# Substitutions in a minibinder against a Nocardia HTH-type transcriptional regulator

The target is the HTH-type transcriptional regulator MT1864/Rv1816-like C-terminal domain-containing protein from Nocardia.

Target sequence: MRGFADLGARFAVHDNEIPRVRIDRMAGEYIDFAAQRPEMFTPMFRHDLLQGSGENLRRKTIPIYRSWADLVAGCVPDRAEERAFGLWTNLHGIATLVANGSVELIAPGIDPNRLALRTVAQHLAD

Starting binder: MSAFLESVIEILEEYDISEEQSEFTLDLVYDAEEEAAKLAESGEGDSELAADIQFAFAMIPLLLAFLASDSKAKRAAKKKKKKSN

A model of the two together, with the target as the first chain:
């Protein structure tokens, strides 16, 4: 629990770095992870599901997403919730297509890292 | 050990992530994989738990991007000029 709360608070407050620079670097890391370790973006099984509580998972996963949304809001507060979700889903889409080899197959010549940075710029613009 | 878990461990080591942050990250991986294994065995449940499991697997790379980015920023800052004693 301690590291959980500290992690979220640290991502929400970034005294030493401009949020835009951090978002750009994170976008690059995200794509690099997909290229180097595609198994991290492998589709999970899909199955009808037992009575279970997702609360343990949500206690950890929601603050991660919240930190991302707060970082985006620190960069551009206007429509930050929409921008944050759209940017993440777009980056995730790029990463997934990198991981399964689809970019190279469908659009050879597109540099996924450059595309990710352009995507960041588009979502953070007016 | 799953290929997913191996990849997470390798990233945590590559970027010299702190023990505390590594433990948090690995605990989340273990929780997500445990729930996914339970789901696969039962064959029955609700879609809300499945979505939570899928979301966890999506959030782990985002968490790693945060941690890796912060590690790179700290390394760059340490390479800056430092005062001599």
């Amino acid at each position: 629990m301690r590291g959980f709360a500290d992690l979220g608070a640290r991502f929400a407050v970034h005294d030493n770095e401009i949020p835009r620079v951090r978002i750009d670097r994170m976008a690059g890391e995200y794509i690099d992870f997909a290229a180097q370790r595609p198994e991290m973006f492998t589709p999970m099984f899909r199955h009808d599901l037992l009575q279970g509580s997702g609360e343990n998972l949500r206690r950890k996963t929601i603050p991660i997403y919240r930190s991302w949304a707060d970082l985006v809001a620190g960069c551009v507060p206007d429509r930050a919730e929409e921008r944050a979700f759209g940017l993440w889903t777009n980056l995730h889409g790029i990463a997934t297509l990198v991981a399964n080899g689809s970019v190279e197959l469908i659009a050879p010549g597109i540099d996924p890292n450059r595309l990710a940075l352009r995507t960041v710029a588009q979502h953070l613009a007016d | 050990m799953s290929a997913f878990l191996e990849s997470v461990i390798e990233i945590l080591e590559e970027y010299d992530i702190s023990e505390e942050q590594s433990e948090f990250t690995l605990d989340l991986v273990y929780d997500a994989e445990e729930e996914a294994a339970k789901l696969a065995e039962s064959g029955e449940g609700d879609s809300e738990l499945a979505a939570d499991i899928q979301f966890a697997f999506a959030m782990i790379p985002l968490l790693l991007a945060f941690l890796a980015s912060d590690s790179k920023a700290k390394r760059a800052a340490k390479k800056k000029k430092k005062k001599s004693n």

All structures and binding effects here are predicted by computation rather than measured in a lab.

## F4V/E20K/L39F

This mutant is predicted to be neutral, so the starting binder remains the template. In helix 1, V4 keeps the contact F4 makes with target M40. In helix 2, K20 has no stable partner, and the larger F39 trades target L49 for H47, D48 and L50, with no net benefit evident.

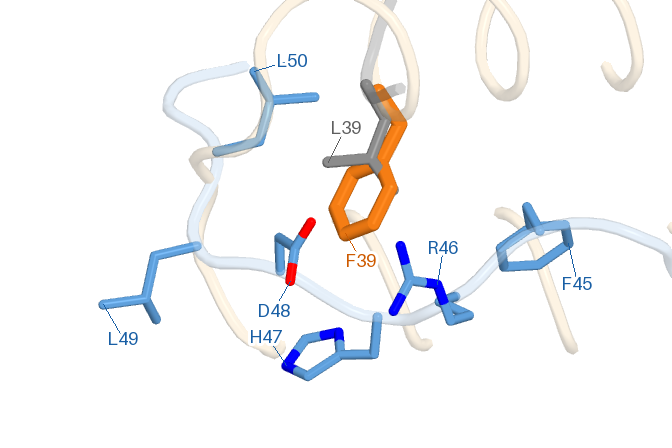
L39F beside target F45 through L50, with the old side chain gray, the new one orange and the target's residues blue. The close-ups each come from a single predicted structure, whose polar contacts are dashed; a bond that most other predictions lack is treated as absent in the text.

## A40R/A58Q/K74R

The mutant comes out ahead in the prediction and becomes the template. Q58 in helix 3 lies against target W88, as alanine did, but offers more surface. R74 gains a contact with target H14, while R40 has no consistent partner. Any of the three could be responsible.

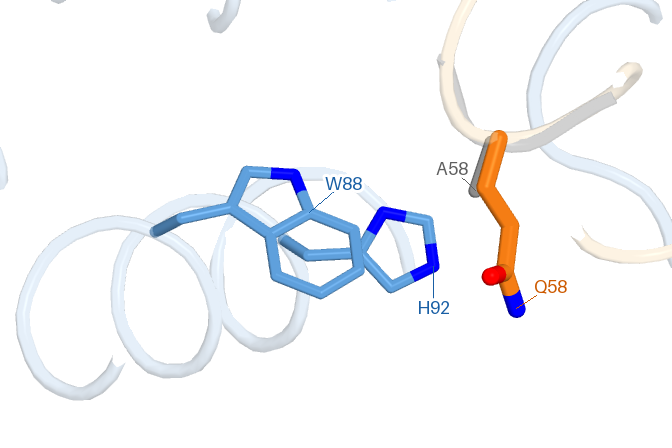
A58Q with target W88 and H92.

## D31E

The calculation shows no real change, and D31 stays. Both acids form a salt bridge from helix 2 to target K60. The longer glutamate also reaches target N56 and L57, apparently to little effect.

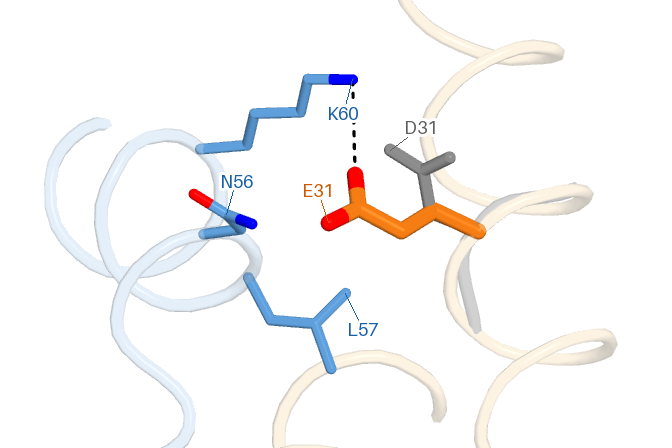
D31E with target N56, L57 and K60.

## A50I/P61F/A73R

This combination scores far below the template. In helix 3, I50 loosens the contacts alanine makes with target F45 and H47, while R73 gains a salt bridge to target D15. F61 touches the same target residues as proline (Y30, M40, F41), but binder A3, S7 and L64 each lose a contact. The ring may be too bulky here, pushing its neighbors away.

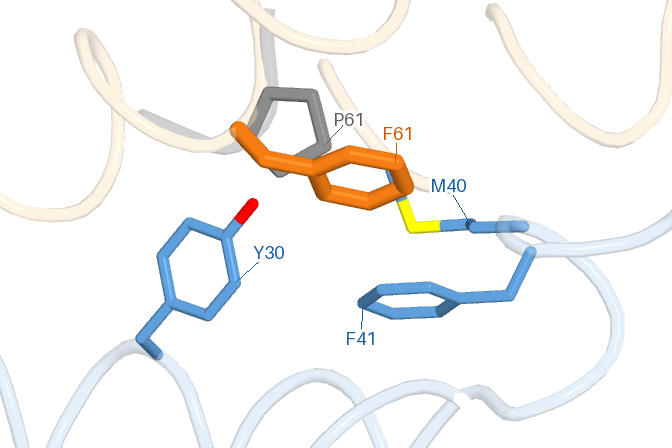
P61F with target Y30, M40 and F41.

## I11Y/S47L

The pair is strongly disfavored by the calculation. I11 in helix 1 nestles against target F33, R37 and M40; tyrosine loses M40, as does binder P61. L47, at the start of helix 3, adds target H47 to its L49 and L50 contacts. A poor fit for the aromatic ring is plausible, though neither substitution is tested alone.

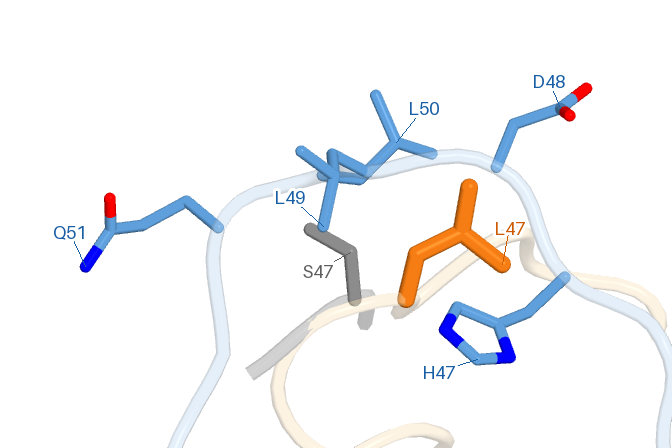
S47L with target H47 through Q51.

## F4N/S7N

These helix 1 substitutions are predicted to weaken binding. F4 covers target M40 and M44, whereas the small, polar N4 keeps only M44. N7 preserves serine's hydrogen bond to target E39 and adds one to R37, so the lost hydrophobic cover looks the likelier cost.

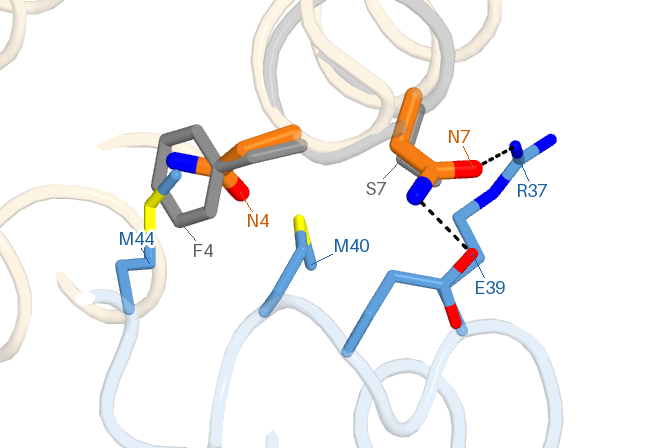
S7N and F4N with target R37, E39, M40 and M44.

## E14Q/E48D/F66H

The mutant falls behind in the prediction. Q14 reduces a salt bridge with target R37 to a hydrogen bond, and the shorter D48 no longer reaches target R58. In helix 3, the more polar H66 keeps target F11 and M26 and makes a backbone hydrogen bond with R22, but gives up S67, W68 and L71. Each loss could contribute.

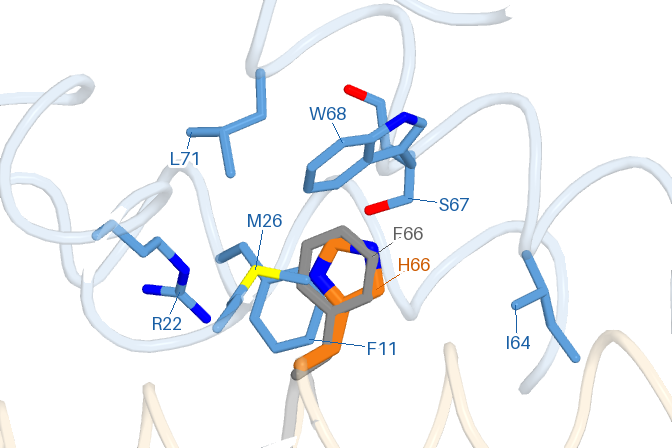
F66H with target F11, R22, M26, I64, S67, W68 and L71.

## S69R/D70Q

The calculation disfavors this pair, late in helix 3. S69 hydrogen-bonds to target R25; arginine instead puts a positive charge beside it, although it gains a salt bridge to target E17. Q70 loses aspartate's salt bridge to target R22. Making the binder more positive next to two arginines probably hurts.

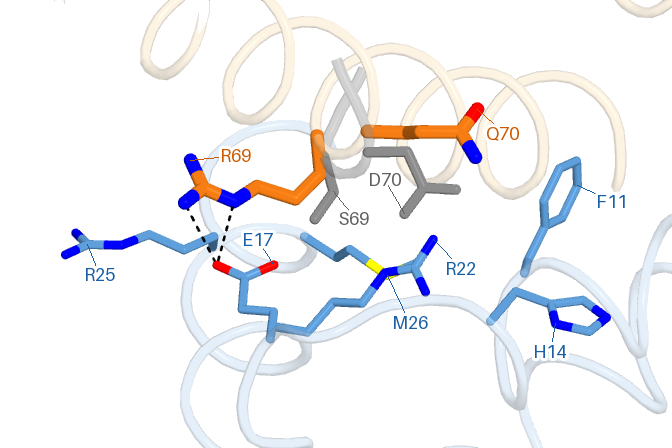
S69R and D70Q with target F11, H14, E17, R22, R25 and M26.

## F66M

This single substitution is predicted to strengthen binding and joins the template. Methionine keeps target F11, M26, S67 and W68, losing only L71. Nearby, binder L62 trades target I64 for M26 and W88. A flexible, nonpolar chain may let helix 3 settle better than either phenylalanine's rigid ring or histidine's polar one.

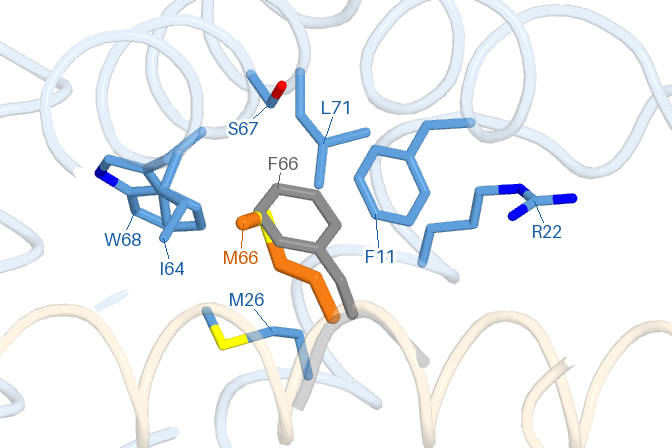
F66M with target F11, R22, M26, I64, S67, W68 and L71.

## D27Q/A56L/M59P

The mutant scores below the template. Q27 gives up a marginal contact with target K60, and L56 gains target L50 and L57. P59 keeps target I64 and Y65 but exchanges W88 for T61. The binder also shifts, pulling its F24 off target K60 and I64. A new proline, lacking a backbone NH, may distort helix 3.

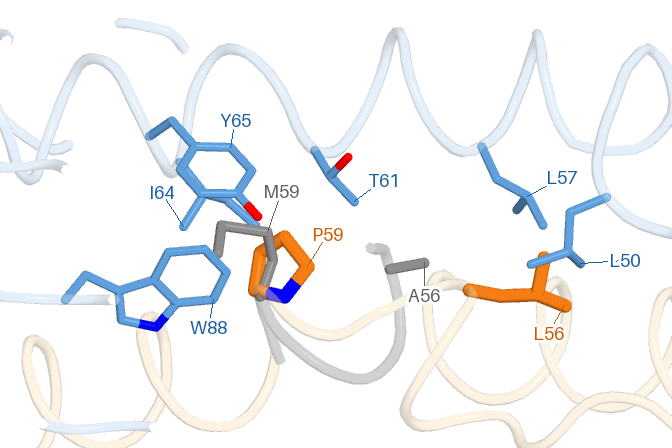
M59P and A56L with target L50, L57, T61, I64, Y65 and W88.

## E10N/A32V/A50L

The set is predicted to be deleterious. N10 in helix 1 loses the salt bridge to target R37. V32 makes firmer contact with target L57, and L50 adds target F45 to alanine's H47 contact. The extra packing may not repay the lost charge pair, or the bulk may itself be unwelcome.

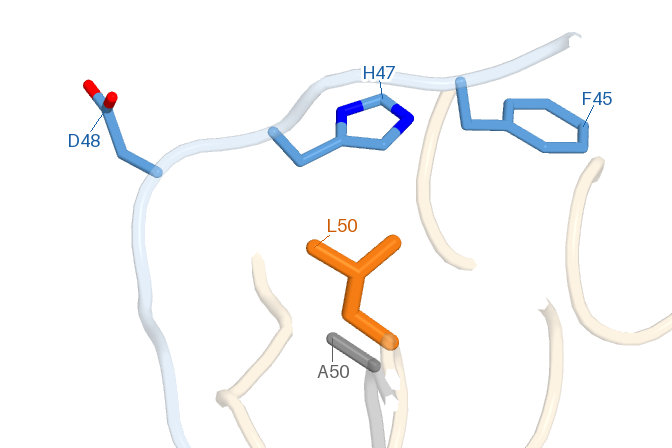
A50L with target F45, H47 and D48.

## F4N/A65L

This mutant comes out far behind in the prediction. N4 again loses target M40. In helix 3, L65 meets the same target residues as alanine (M26, E29, Y30, F33), while binder I11 loses target F33 and binder Y15 loses target E29. Leucine may wedge helix 1 away, adding to any cost of F4N.

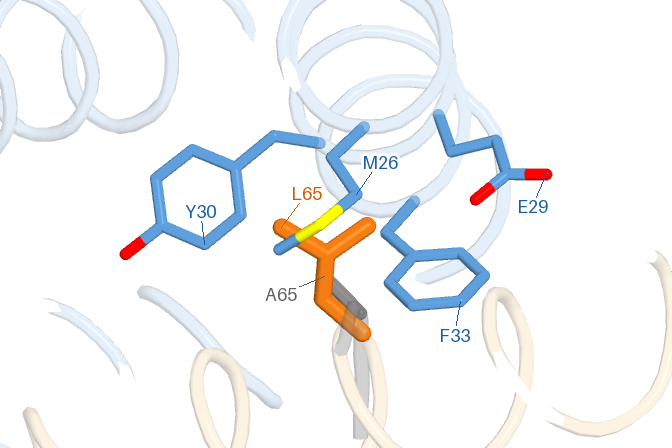
A65L with target M26, E29, Y30 and F33.

## I11Q/A51K/P61E

Binding is predicted to weaken sharply. Q11 loses target M40, and K51, like alanine, makes no lasting contact. E61 hydrogen-bonds to target Y30 and H92, but leaves M40 and brings a charge in among aromatic rings, which is probably costly. Binder E14 and Y15 also lose their polar links to target R37 and E29.

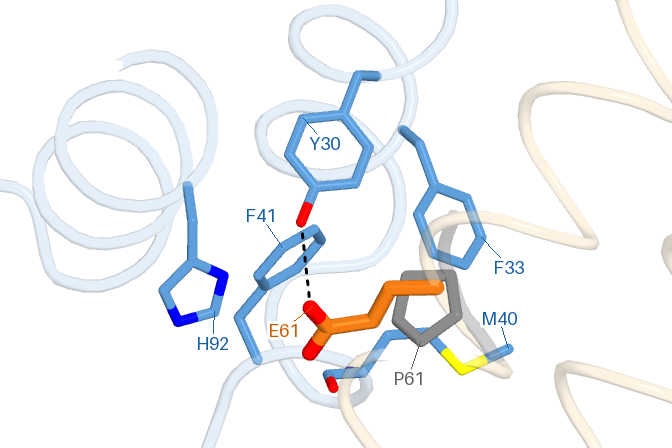
P61E with target Y30, F33, M40, F41 and H92.

## S18D

The predicted effect is neutral, and serine stays. In the loop after helix 1, aspartate gains a salt bridge to target R10 where serine has no regular partner. Binder D52 and F55 each lose a contact, which may offset it.

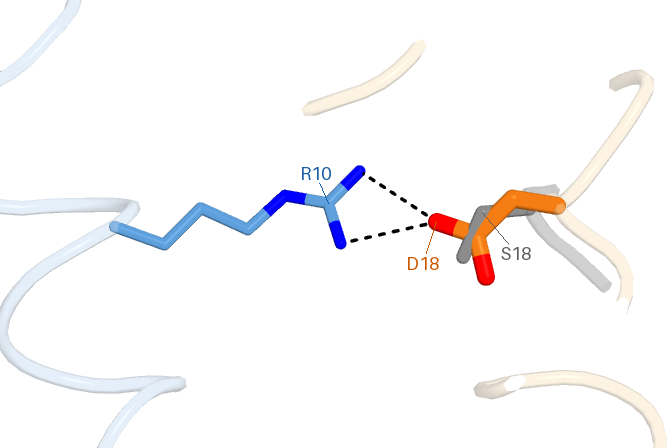
S18D with target R10.

## E34N/I53R

The pair is favored by the calculation and becomes the template. Position 34 in helix 2 has no steady target contact before or after. In helix 3, I53 rests on target F45, whereas R53 only grazes F45, L50 and L57. Binder L39 gains target Q51 and binder D52 gains target L57, but other contacts vanish, so the contacts do not clearly explain the gain.

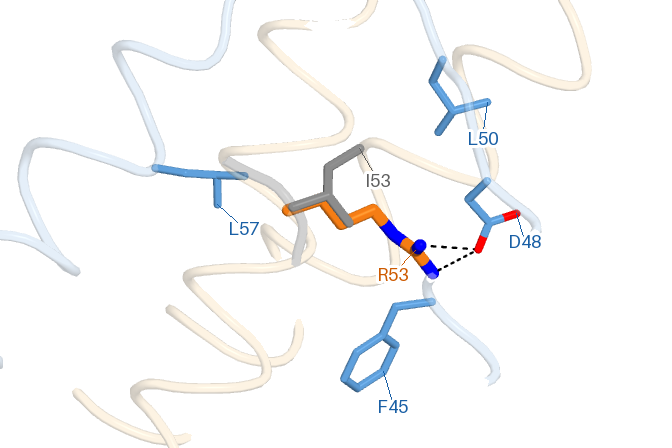
I53R with target F45, D48, L50 and L57.

## S7N/S18D

This mutant scores level with the template and is not kept. N7 hydrogen-bonds to target R37 in place of serine's partner E39, and D18 again pairs with target R10. S7N appears tolerated, which points toward F4N as the liability in F4N/S7N, although the template has since changed.

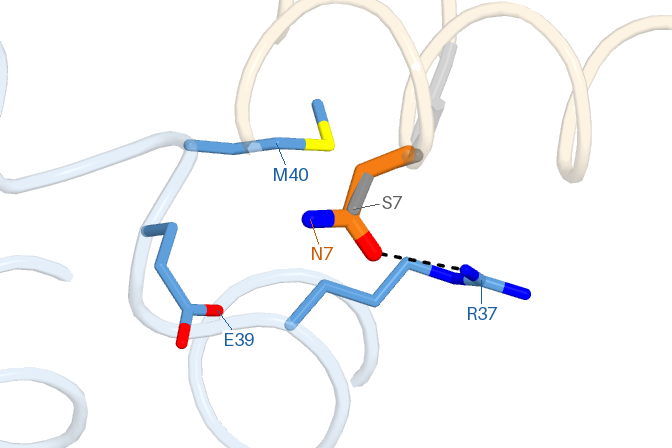
S7N with target R37, E39 and M40.

## The final design

The best design carries E34N/A40R/I53R/A58Q/F66M/K74R and scores far above the start, with a confidently predicted interface.

Final binder: MSAFLESVIEILEEYDISEEQSEFTLDLVYDAENEAAKLRESGEGDSELAADRQFAFQMIPLLLAMLASDSKARRAAKKKKKKSN

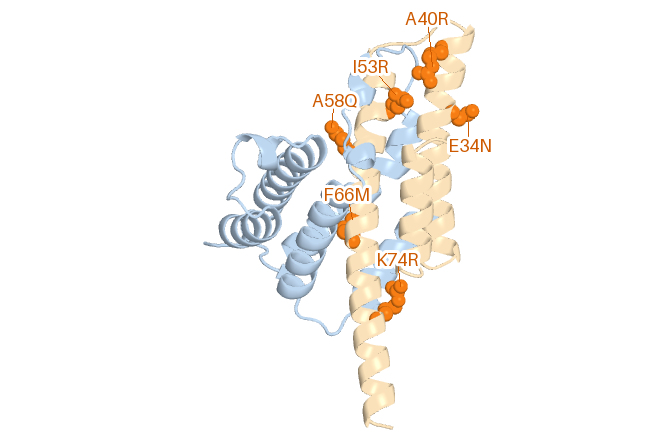
The whole final complex, with the target pale blue, the binder pale orange and side chains that differ from the start as orange spheres.

## What the target wants

The predictions favor a mostly nonpolar helix 3 face, with binder M59, P61, L62, A65 and M66 against target M26, Y30, F41, I64, W68 and W88. The clearest preference is methionine over phenylalanine at 66. Positions 61 and 65 seem to need compact side chains, since every mutant enlarging them scores far lower, though always alongside other substitutions.

On helix 1, the calculation favors hydrophobic cover for target M40, with phenylalanine or perhaps valine at 4 and isoleucine at 11. Around this core, it favors keeping binder E10 and E14 by target R37, E48 by target R58, and S69 and D70 near target R25 and R22. Either acid at 31 serves target K60.

The features to avoid appear to be bulk at 50, charge at 61, proline at 59 and arginine at 69, all inferred from combined substitutions. Extra contacts alone, as with D31E or S18D, bring no predicted gain.